The target is the SGNH hydrolase-type esterase domain-containing protein from Mytilus coruscus, possibly a single domain of it.

Target sequence: MGLKDLESTIRKLLKYEKPPKYVVLHIAGNDLGETKVGYLRNEIKATLEKVHSYLPNSSIVWSQILPRTHWRYSESHDCMMTSRLRINSAIASFVLQHEGHYIKYPDILPNSTFLKEYGVHLTDLGNDIFLNNLQGALEMFICSGSSTYPDNFGSMHIS

Starting nanobody, numbered sequentially like the target: QVQLVEYGGGSVQAGGYLRLSCVASGSIFSPLVMGWYRQAPGKERELVASITRSGSTNYADSVKGRFTISRDNAKNTVYLQMNSLKPEDTAVYYCAAHLGFRPGSGYWGQGTQVTVSS

In silico complex, binder last:
Amino acid sequence: MGLKDLESTIRKLLKYEKPPKYVVLHIAGNDLGETKVGYLRNEIKATLEKVHSYLPNSSIVWSQILPRTHWRYSESHDCMMTSRLRINSAIASFVLQHEGHYIKYPDILPNSTFLKEYGVHLTDLGNDIFLNNLQGALEMFICSGSSTYPDNFGSMHIS
Amino acid sequence: QVQLVEYGGGSVQAGGYLRLSCVASGSIFSPLVMGWYRQAPGKERELVASITRSGSTNYADSVKGRFTISRDNAKNTVYLQMNSLKPEDTAVYYCAAHLGFRPGSGYWGQGTQVTVSS
């Protein structure tokens, strides 16, 4: 599902369901490389604003684009991994600056343990780790008010 | 502290038009979303129109095609052009602004009366 389809999906869901307390956006992985990084960055920001306009009483959570071993629009793995980091960092900064939340997945690595043979879809183990991180992140945001998962604040006693 | 001040309310005959404006002051950032809500006597407050900082708009079905929302991000100002006004548009119109991606980041104006007589 691309960014363009998200608005219509939200409008349809709101006809039948109460607004959620948290909305997690895990999008744009398939759009990377289709357009320039700066354009995609702006499209994601506009999408987050639009989602918020339909769901003003929900907290917005950005869930980072995962690493991949295969990319739809590019053969250059290193360039695409760099673009992934640039988008994730820019959107995280935007979301955190505006009182949103950010989820990272440090345990999902771009290899066959976590990615299926075509390098995009998660293995069963990869999906379990993804969903556990998502659950842990929402629990932490609800209970502690932290902005980022994993919580850098939790390492304060170590540094 | 963020404050919202509405301008442009008043009385008009059916078929007429009004232009509302609302200035948001005290915000470090241009609001992520600005909009207009209205509340008629004995009814709940309802969304009329909203506009994001990037320019995406949303309208209530009852006003689509008659009302136009716009904003000036440099002035933190939102406008509502109300054309082809009907008596059922009579309400107190409230400006709203959302500064953050969480509940409780929203602010309301004091409201301005719009009265449309038949």

All structures and binding effects here are computed, not measured.

Q: In the binder, F29 touches target Q97 and H98, T52 touches target E49 and K50, and F101 nestles among target L48, H52, I60, F94, V95 and H98. Do F29L, T52K and F101L together reduce affinity?

A: Yes, predicted affinity falls sharply, with no reliable pose. Leucine may underfill the hydrophobic site around F101, though any of the replacements could be responsible. The starting design remains the parent, the best design so far.

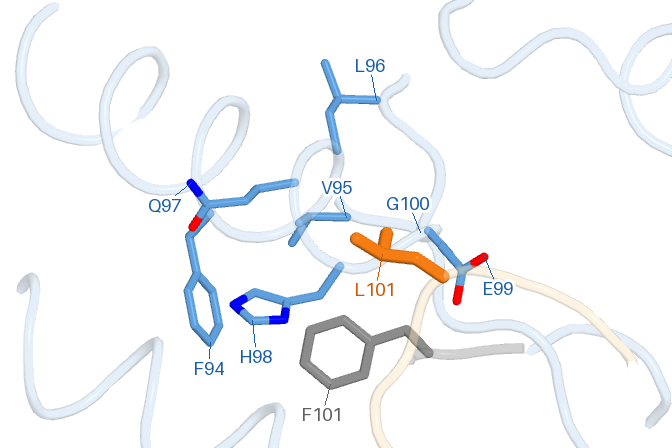
F101L is overlaid on the parent's pose near target F94, V95 and H98, with the old side chain gray, the new orange and target residues blue. Only one of the repeated predictions is pictured each time, with dashes for its possible hydrogen bonds; the text counts only contacts that most of the models share.

Q: Binder V33 rests on target S53, T52 on target E49 and K50, and binder H98 on target P56. Is the V33L, T52I, H98P variant stronger or weaker than the parent?

A: Weaker, by prediction, and its placement is uncertain. Proline might distort the CDR3 loop, but its effect is not isolated.

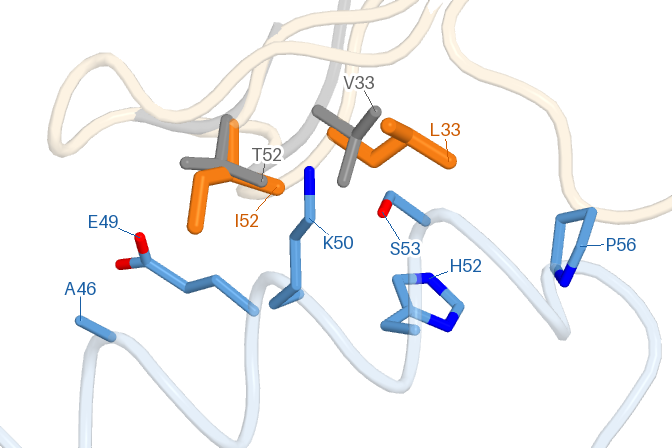
V33L and T52I are overlaid on the parent's pose near target E49, K50 and S53.

Q: In CDR3, R102 forms a salt bridge with target E99, P103 lies against target N57, S58 and S59, and S105 grazes target H52 and E99. Do R102Q, P103Y and S105L damage the interface?

A: Yes, modelled binding suffers badly, and no clear pose emerges. Losing both a charge pair and proline's rigidity may unsettle the loop.

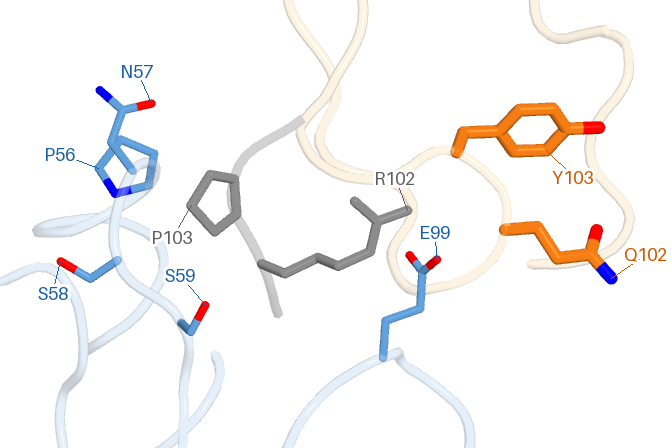
P103Y and R102Q are overlaid on the parent's pose near target N57, S58 and E99.

Q: Does R102E alone, reversing the charge that pairs with target E99, reduce affinity?

A: Yes, computed affinity drops steeply. There is no dependable pose, but repulsion between the two glutamates is a plausible cause.

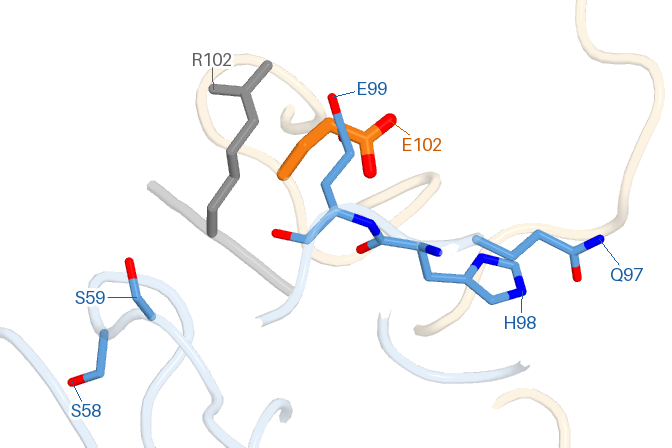
R102E is overlaid on the parent's pose near target E99.

Q: Binder L32 touches target F94 and H98, the G100 backbone hydrogen-bonds to target H52, and F101 fills the hydrophobic site. Is the L32Y, G100S, F101L variant stronger or weaker?

A: Far weaker in the prediction, with no settled pose. F101L is again a suspect, though the added bulk at 32 or 100 could also interfere.

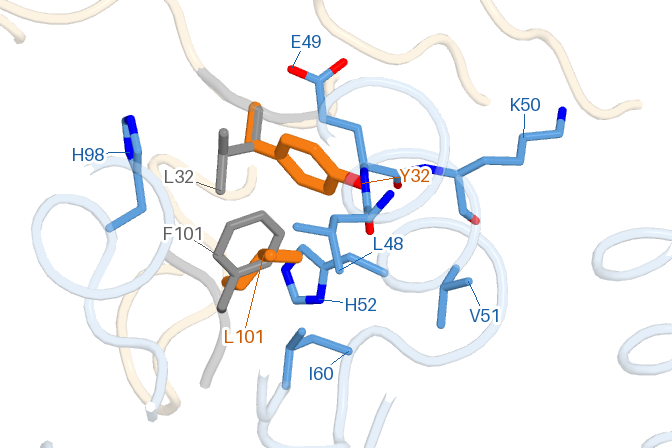
F101L and L32Y are overlaid on the parent's pose near target L48, H52 and H98.

Q: CDR1 residues F29 and L32 both touch target H98, while R102 pairs with target E99. Do F29Q, L32I and R102T damage the interface?

A: No, predicted binding benefits, and this variant becomes the parent. Q29 hydrogen-bonds to target H98, I32 meets target E49 and H98, T102 rests against target E99, and F101 also reaches target E49. The salt bridge at 102 appears dispensable, although no single replacement can take the credit.

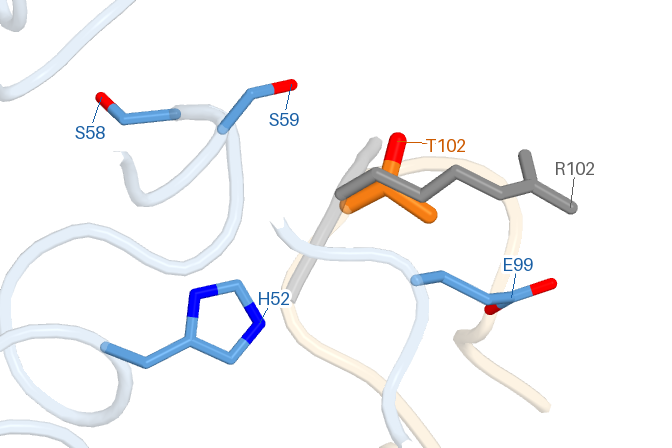
R102T is shown with target H52, S59 and E99.

Q: Binder I32 contacts target E49 and H98, L99 brushes target H98, and T102 touches target E99. Do I32F, L99Y and T102S reduce affinity?

A: Yes, expected affinity decreases greatly. F32 adds target F94 and S102 hydrogen-bonds to target E99, but binder R53 and S54 lose hydrogen bonds to target H98 and E49, respectively. The larger rings may displace CDR2.

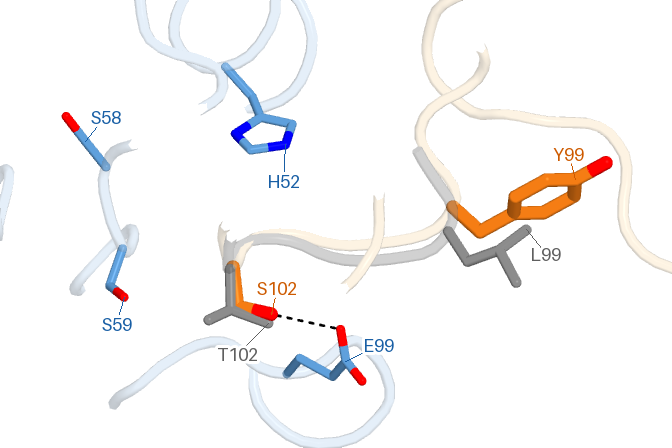
T102S and L99Y are shown with target H52 and E99.

Q: Binder S50 grazes target S53, N58 lies on target Y54, and T102 meets target E99. Is the S50A, N58S, T102R variant stronger or weaker?

A: Weaker, as modelled. The salt bridge to target E99 returns and binder S58 hydrogen-bonds to target E7, but binder R53 loses its bridge to target E49. Such losses may outweigh the gains.

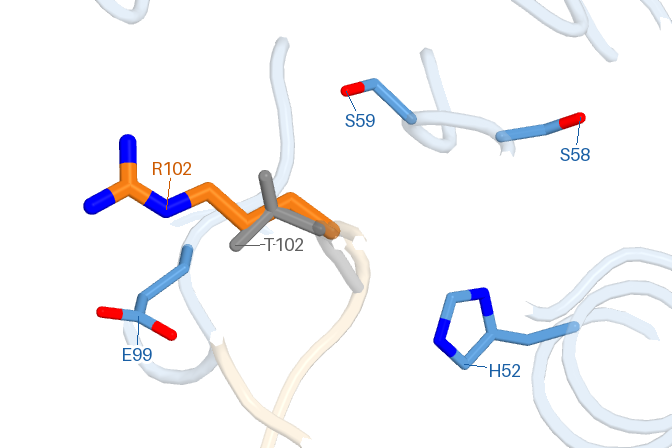
T102R is shown with target S59 and E99.

Q: In CDR3, L99 and S105 skim target H98 and E99, respectively, and P103 touches target N57 and S58. Do L99R, P103V and S105D damage the interface?

A: Yes, predicted binding suffers severely. R99 forms a salt bridge with target E99 and V103 keeps proline's contacts, but D105 puts a negative charge near that same glutamate. Repulsion or a looser loop could be responsible.

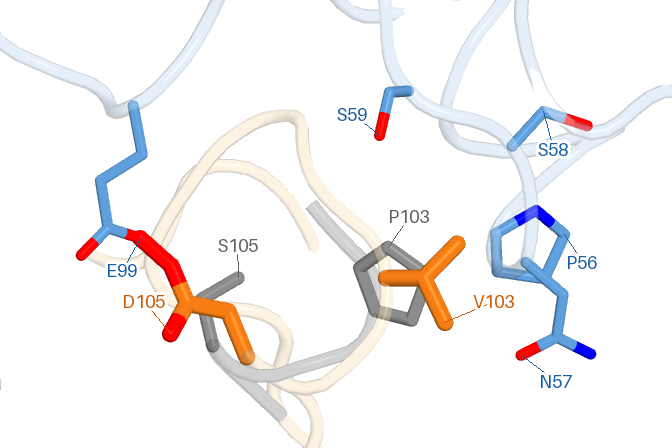
P103V and S105D are shown with target N57, S58 and E99.

Q: V33 in CDR1 sits against target S53. Does V33Y reduce affinity?

A: No, computed affinity seems steady, and the parent is kept. Y33 still touches target S53, and binder H98 gains a hydrogen bond to target H52. The ring apparently fits without adding much.

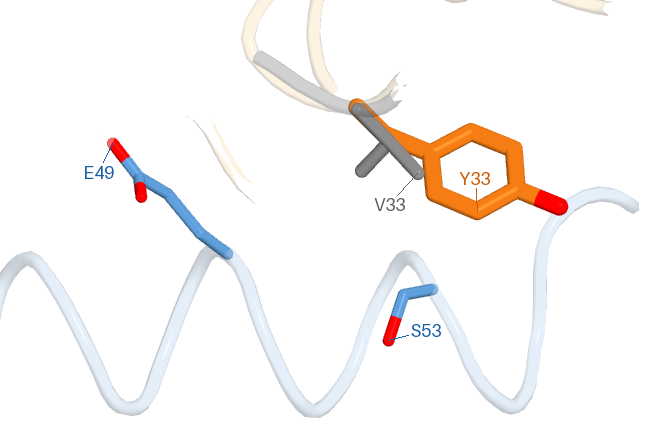
V33Y is shown with target E49 and S53.

Q: Binder S56 touches target K50, T102 target E99, and P103 target N57 and S58. Is the S56E, T102L, P103H variant stronger or weaker?

A: It is predicted to be weaker. Those contacts persist, and H103 adds target Y22 and a backbone hydrogen bond to target S59, so the contacts do not explain the decline.

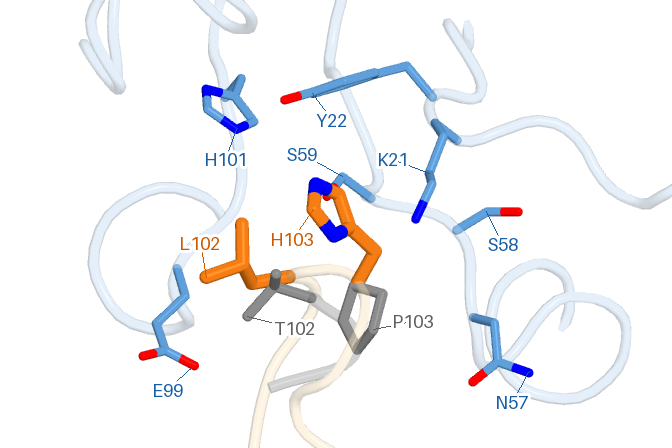
P103H and T102L are shown with target Y22, S59 and E99.

Q: Binder V33 meets target S53, F101 occupies the hydrophobic site, and P103 lies along target N57 and S58. Do V33A, F101N and P103Q damage the interface?

A: Yes, modelled binding deteriorates greatly, leaving no trustworthy pose. A small polar asparagine probably suits the hydrophobic site poorly, though the other replacements may contribute.

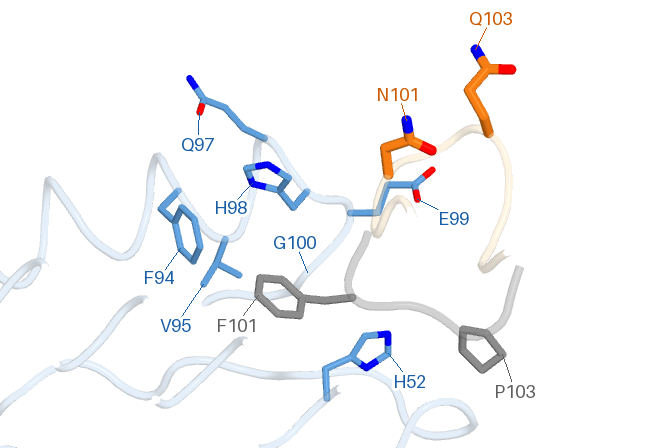
F101N and P103Q are overlaid on the parent's pose near target H52, F94 and V95.

Q: Does P103I alone, replacing the proline against target N57 and S58, reduce affinity?

A: Yes, predicted affinity decreases. I103 retains target N57 but loses target S58, suggesting that proline's compact ring fits this target loop better.

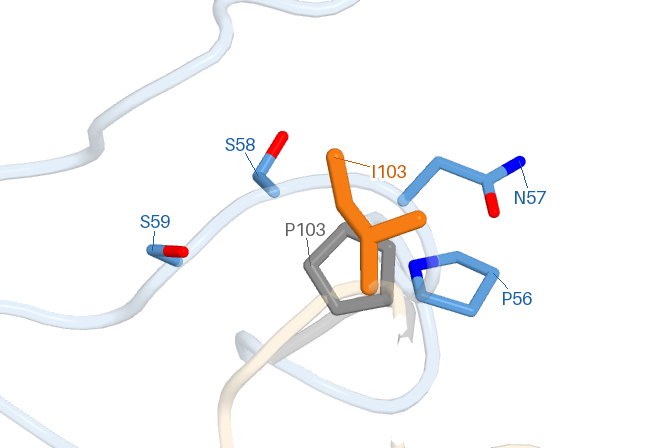
P103I is shown with target N57 and S58.

Q: Binder N58 touches target Y54, F101 sits in the hydrophobic site, and S105 grazes target E99. Is the N58F, F101Q, S105K variant stronger or weaker?

A: Much weaker by computation, with its placement unresolved. Like every variant lacking F101, it fares badly, which implicates the ring without isolating it.

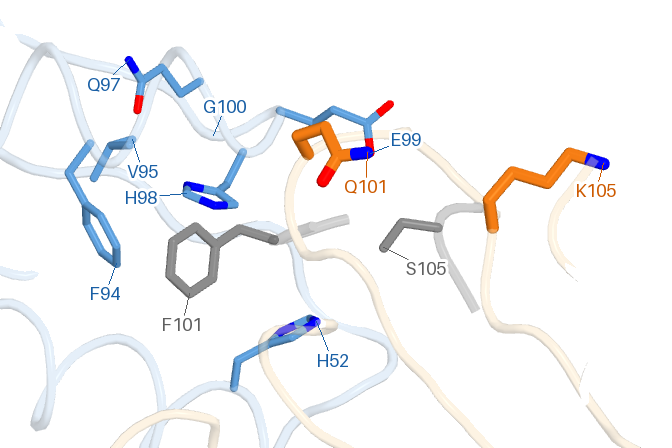
F101Q and S105K are overlaid on the parent's pose near target F94, H98 and E99.

Q: Binder I32 leans on target E49 and H98. Does I32S damage the interface?

A: Yes, binding is expected to suffer heavily, and no firm pose is found. Serine is probably too small and polar to preserve that packing.

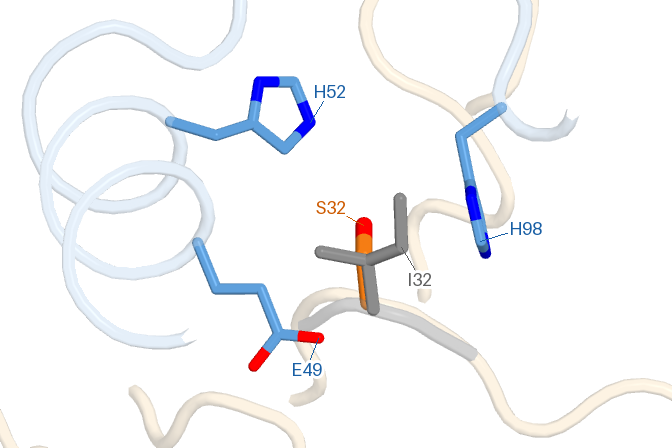
I32S is shown with target E49, H52 and H98.

Q: Binder S30 has no lasting target contact, I32 touches target E49 and H98, and T102 touches target E99. Do S30N, I32P and T102N reduce affinity?

A: Yes, predicted affinity plunges, with no convincing pose. Proline may bend CDR1 away from the target, although the three effects cannot be separated.

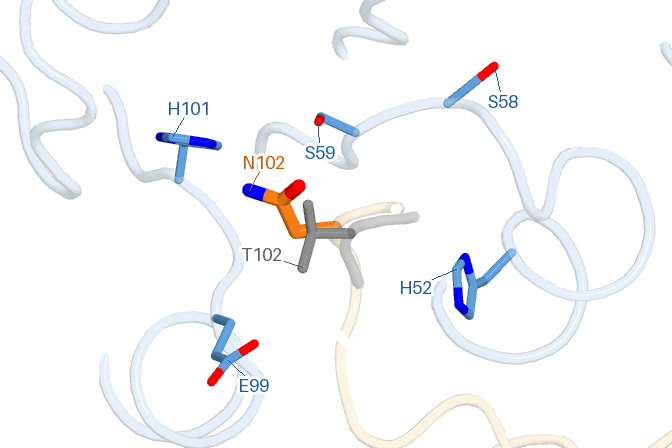
T102N is shown with target S59 and E99.

Q: N58 in CDR2 rests on target Y54. Is the N58L variant stronger or weaker than the parent?

A: Stronger, by prediction, so it becomes the parent. L58 keeps the contact with target Y54, and a nonpolar side chain probably suits that aromatic ring better than an amide does.

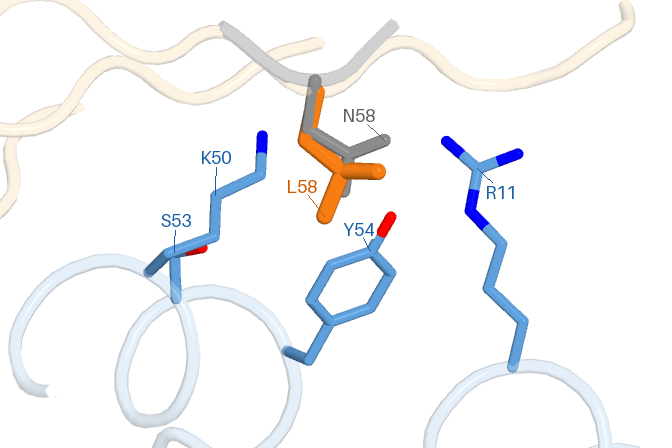
N58L is shown with target K50 and Y54.

Q: Binder I32 touches target E49 and H98, R53 forms a salt bridge with the former and a hydrogen bond with the latter, and L99 brushes target H98. Do I32L, R53S and L99V damage the interface?

A: No, modelled binding improves, and all three are carried forward. L32 adds target F94, V99 stays peripheral, and binder S53 makes no stable contact. Binder S54 and T102 lose hydrogen bonds, but V33 reaches target E49, framework Y37 hydrogen-bonds to the target S53 backbone, and framework L47 meets target Y54. The broader packing may outweigh the lost polar bonds.

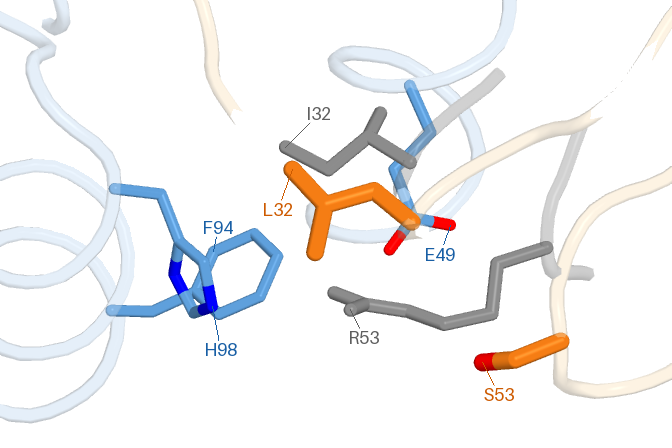
I32L and R53S are shown with target E49, F94 and H98.

The best design overall carries F29Q, R53S, N58L, L99V and R102T, with position 32 back at leucine, and is predicted to bind far better than the start.

Final sequence: QVQLVEYGGGSVQAGGYLRLSCVASGSIQSPLVMGWYRQAPGKERELVASITSSGSTLYADSVKGRFTISRDNAKNTVYLQMNSLKPEDTAVYYCAAHVGFTPGSGYWGQGTQVTVSS

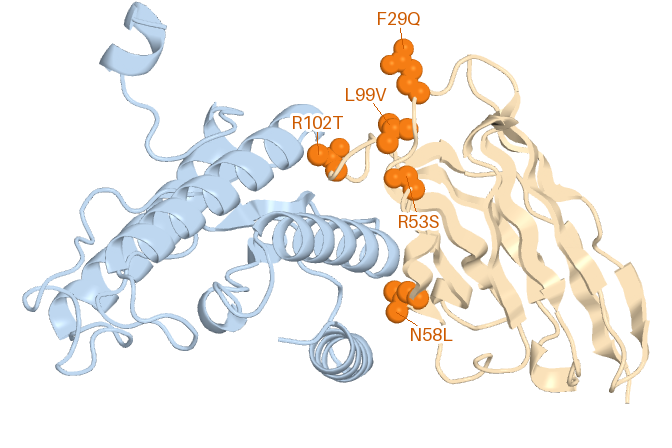
The final complex shows the target in pale blue and the binder in pale orange, with side chains that differ from the start as orange spheres.

The predictions favor a binder that seats F101 among target L48, I60, F94 and V95, with backbone hydrogen bonds to target I60 and H98. Beside it, they favor keeping G100 against target H52 and proline at 103 against target N57 and S58. Threonine serves at 102 without a salt bridge. Position 32 does best with leucine or isoleucine near target E49 and H98, and position 58 with leucine on target Y54, supported by framework Y37 and L47. Position 33 accepts valine or tyrosine.

The predictions argue against negative charge near target E99, serine at 32 and replacing P103. Smaller or polar residues at 101 and aromatic rings at 32 also look unfavorable, though that evidence comes only from combined replacements.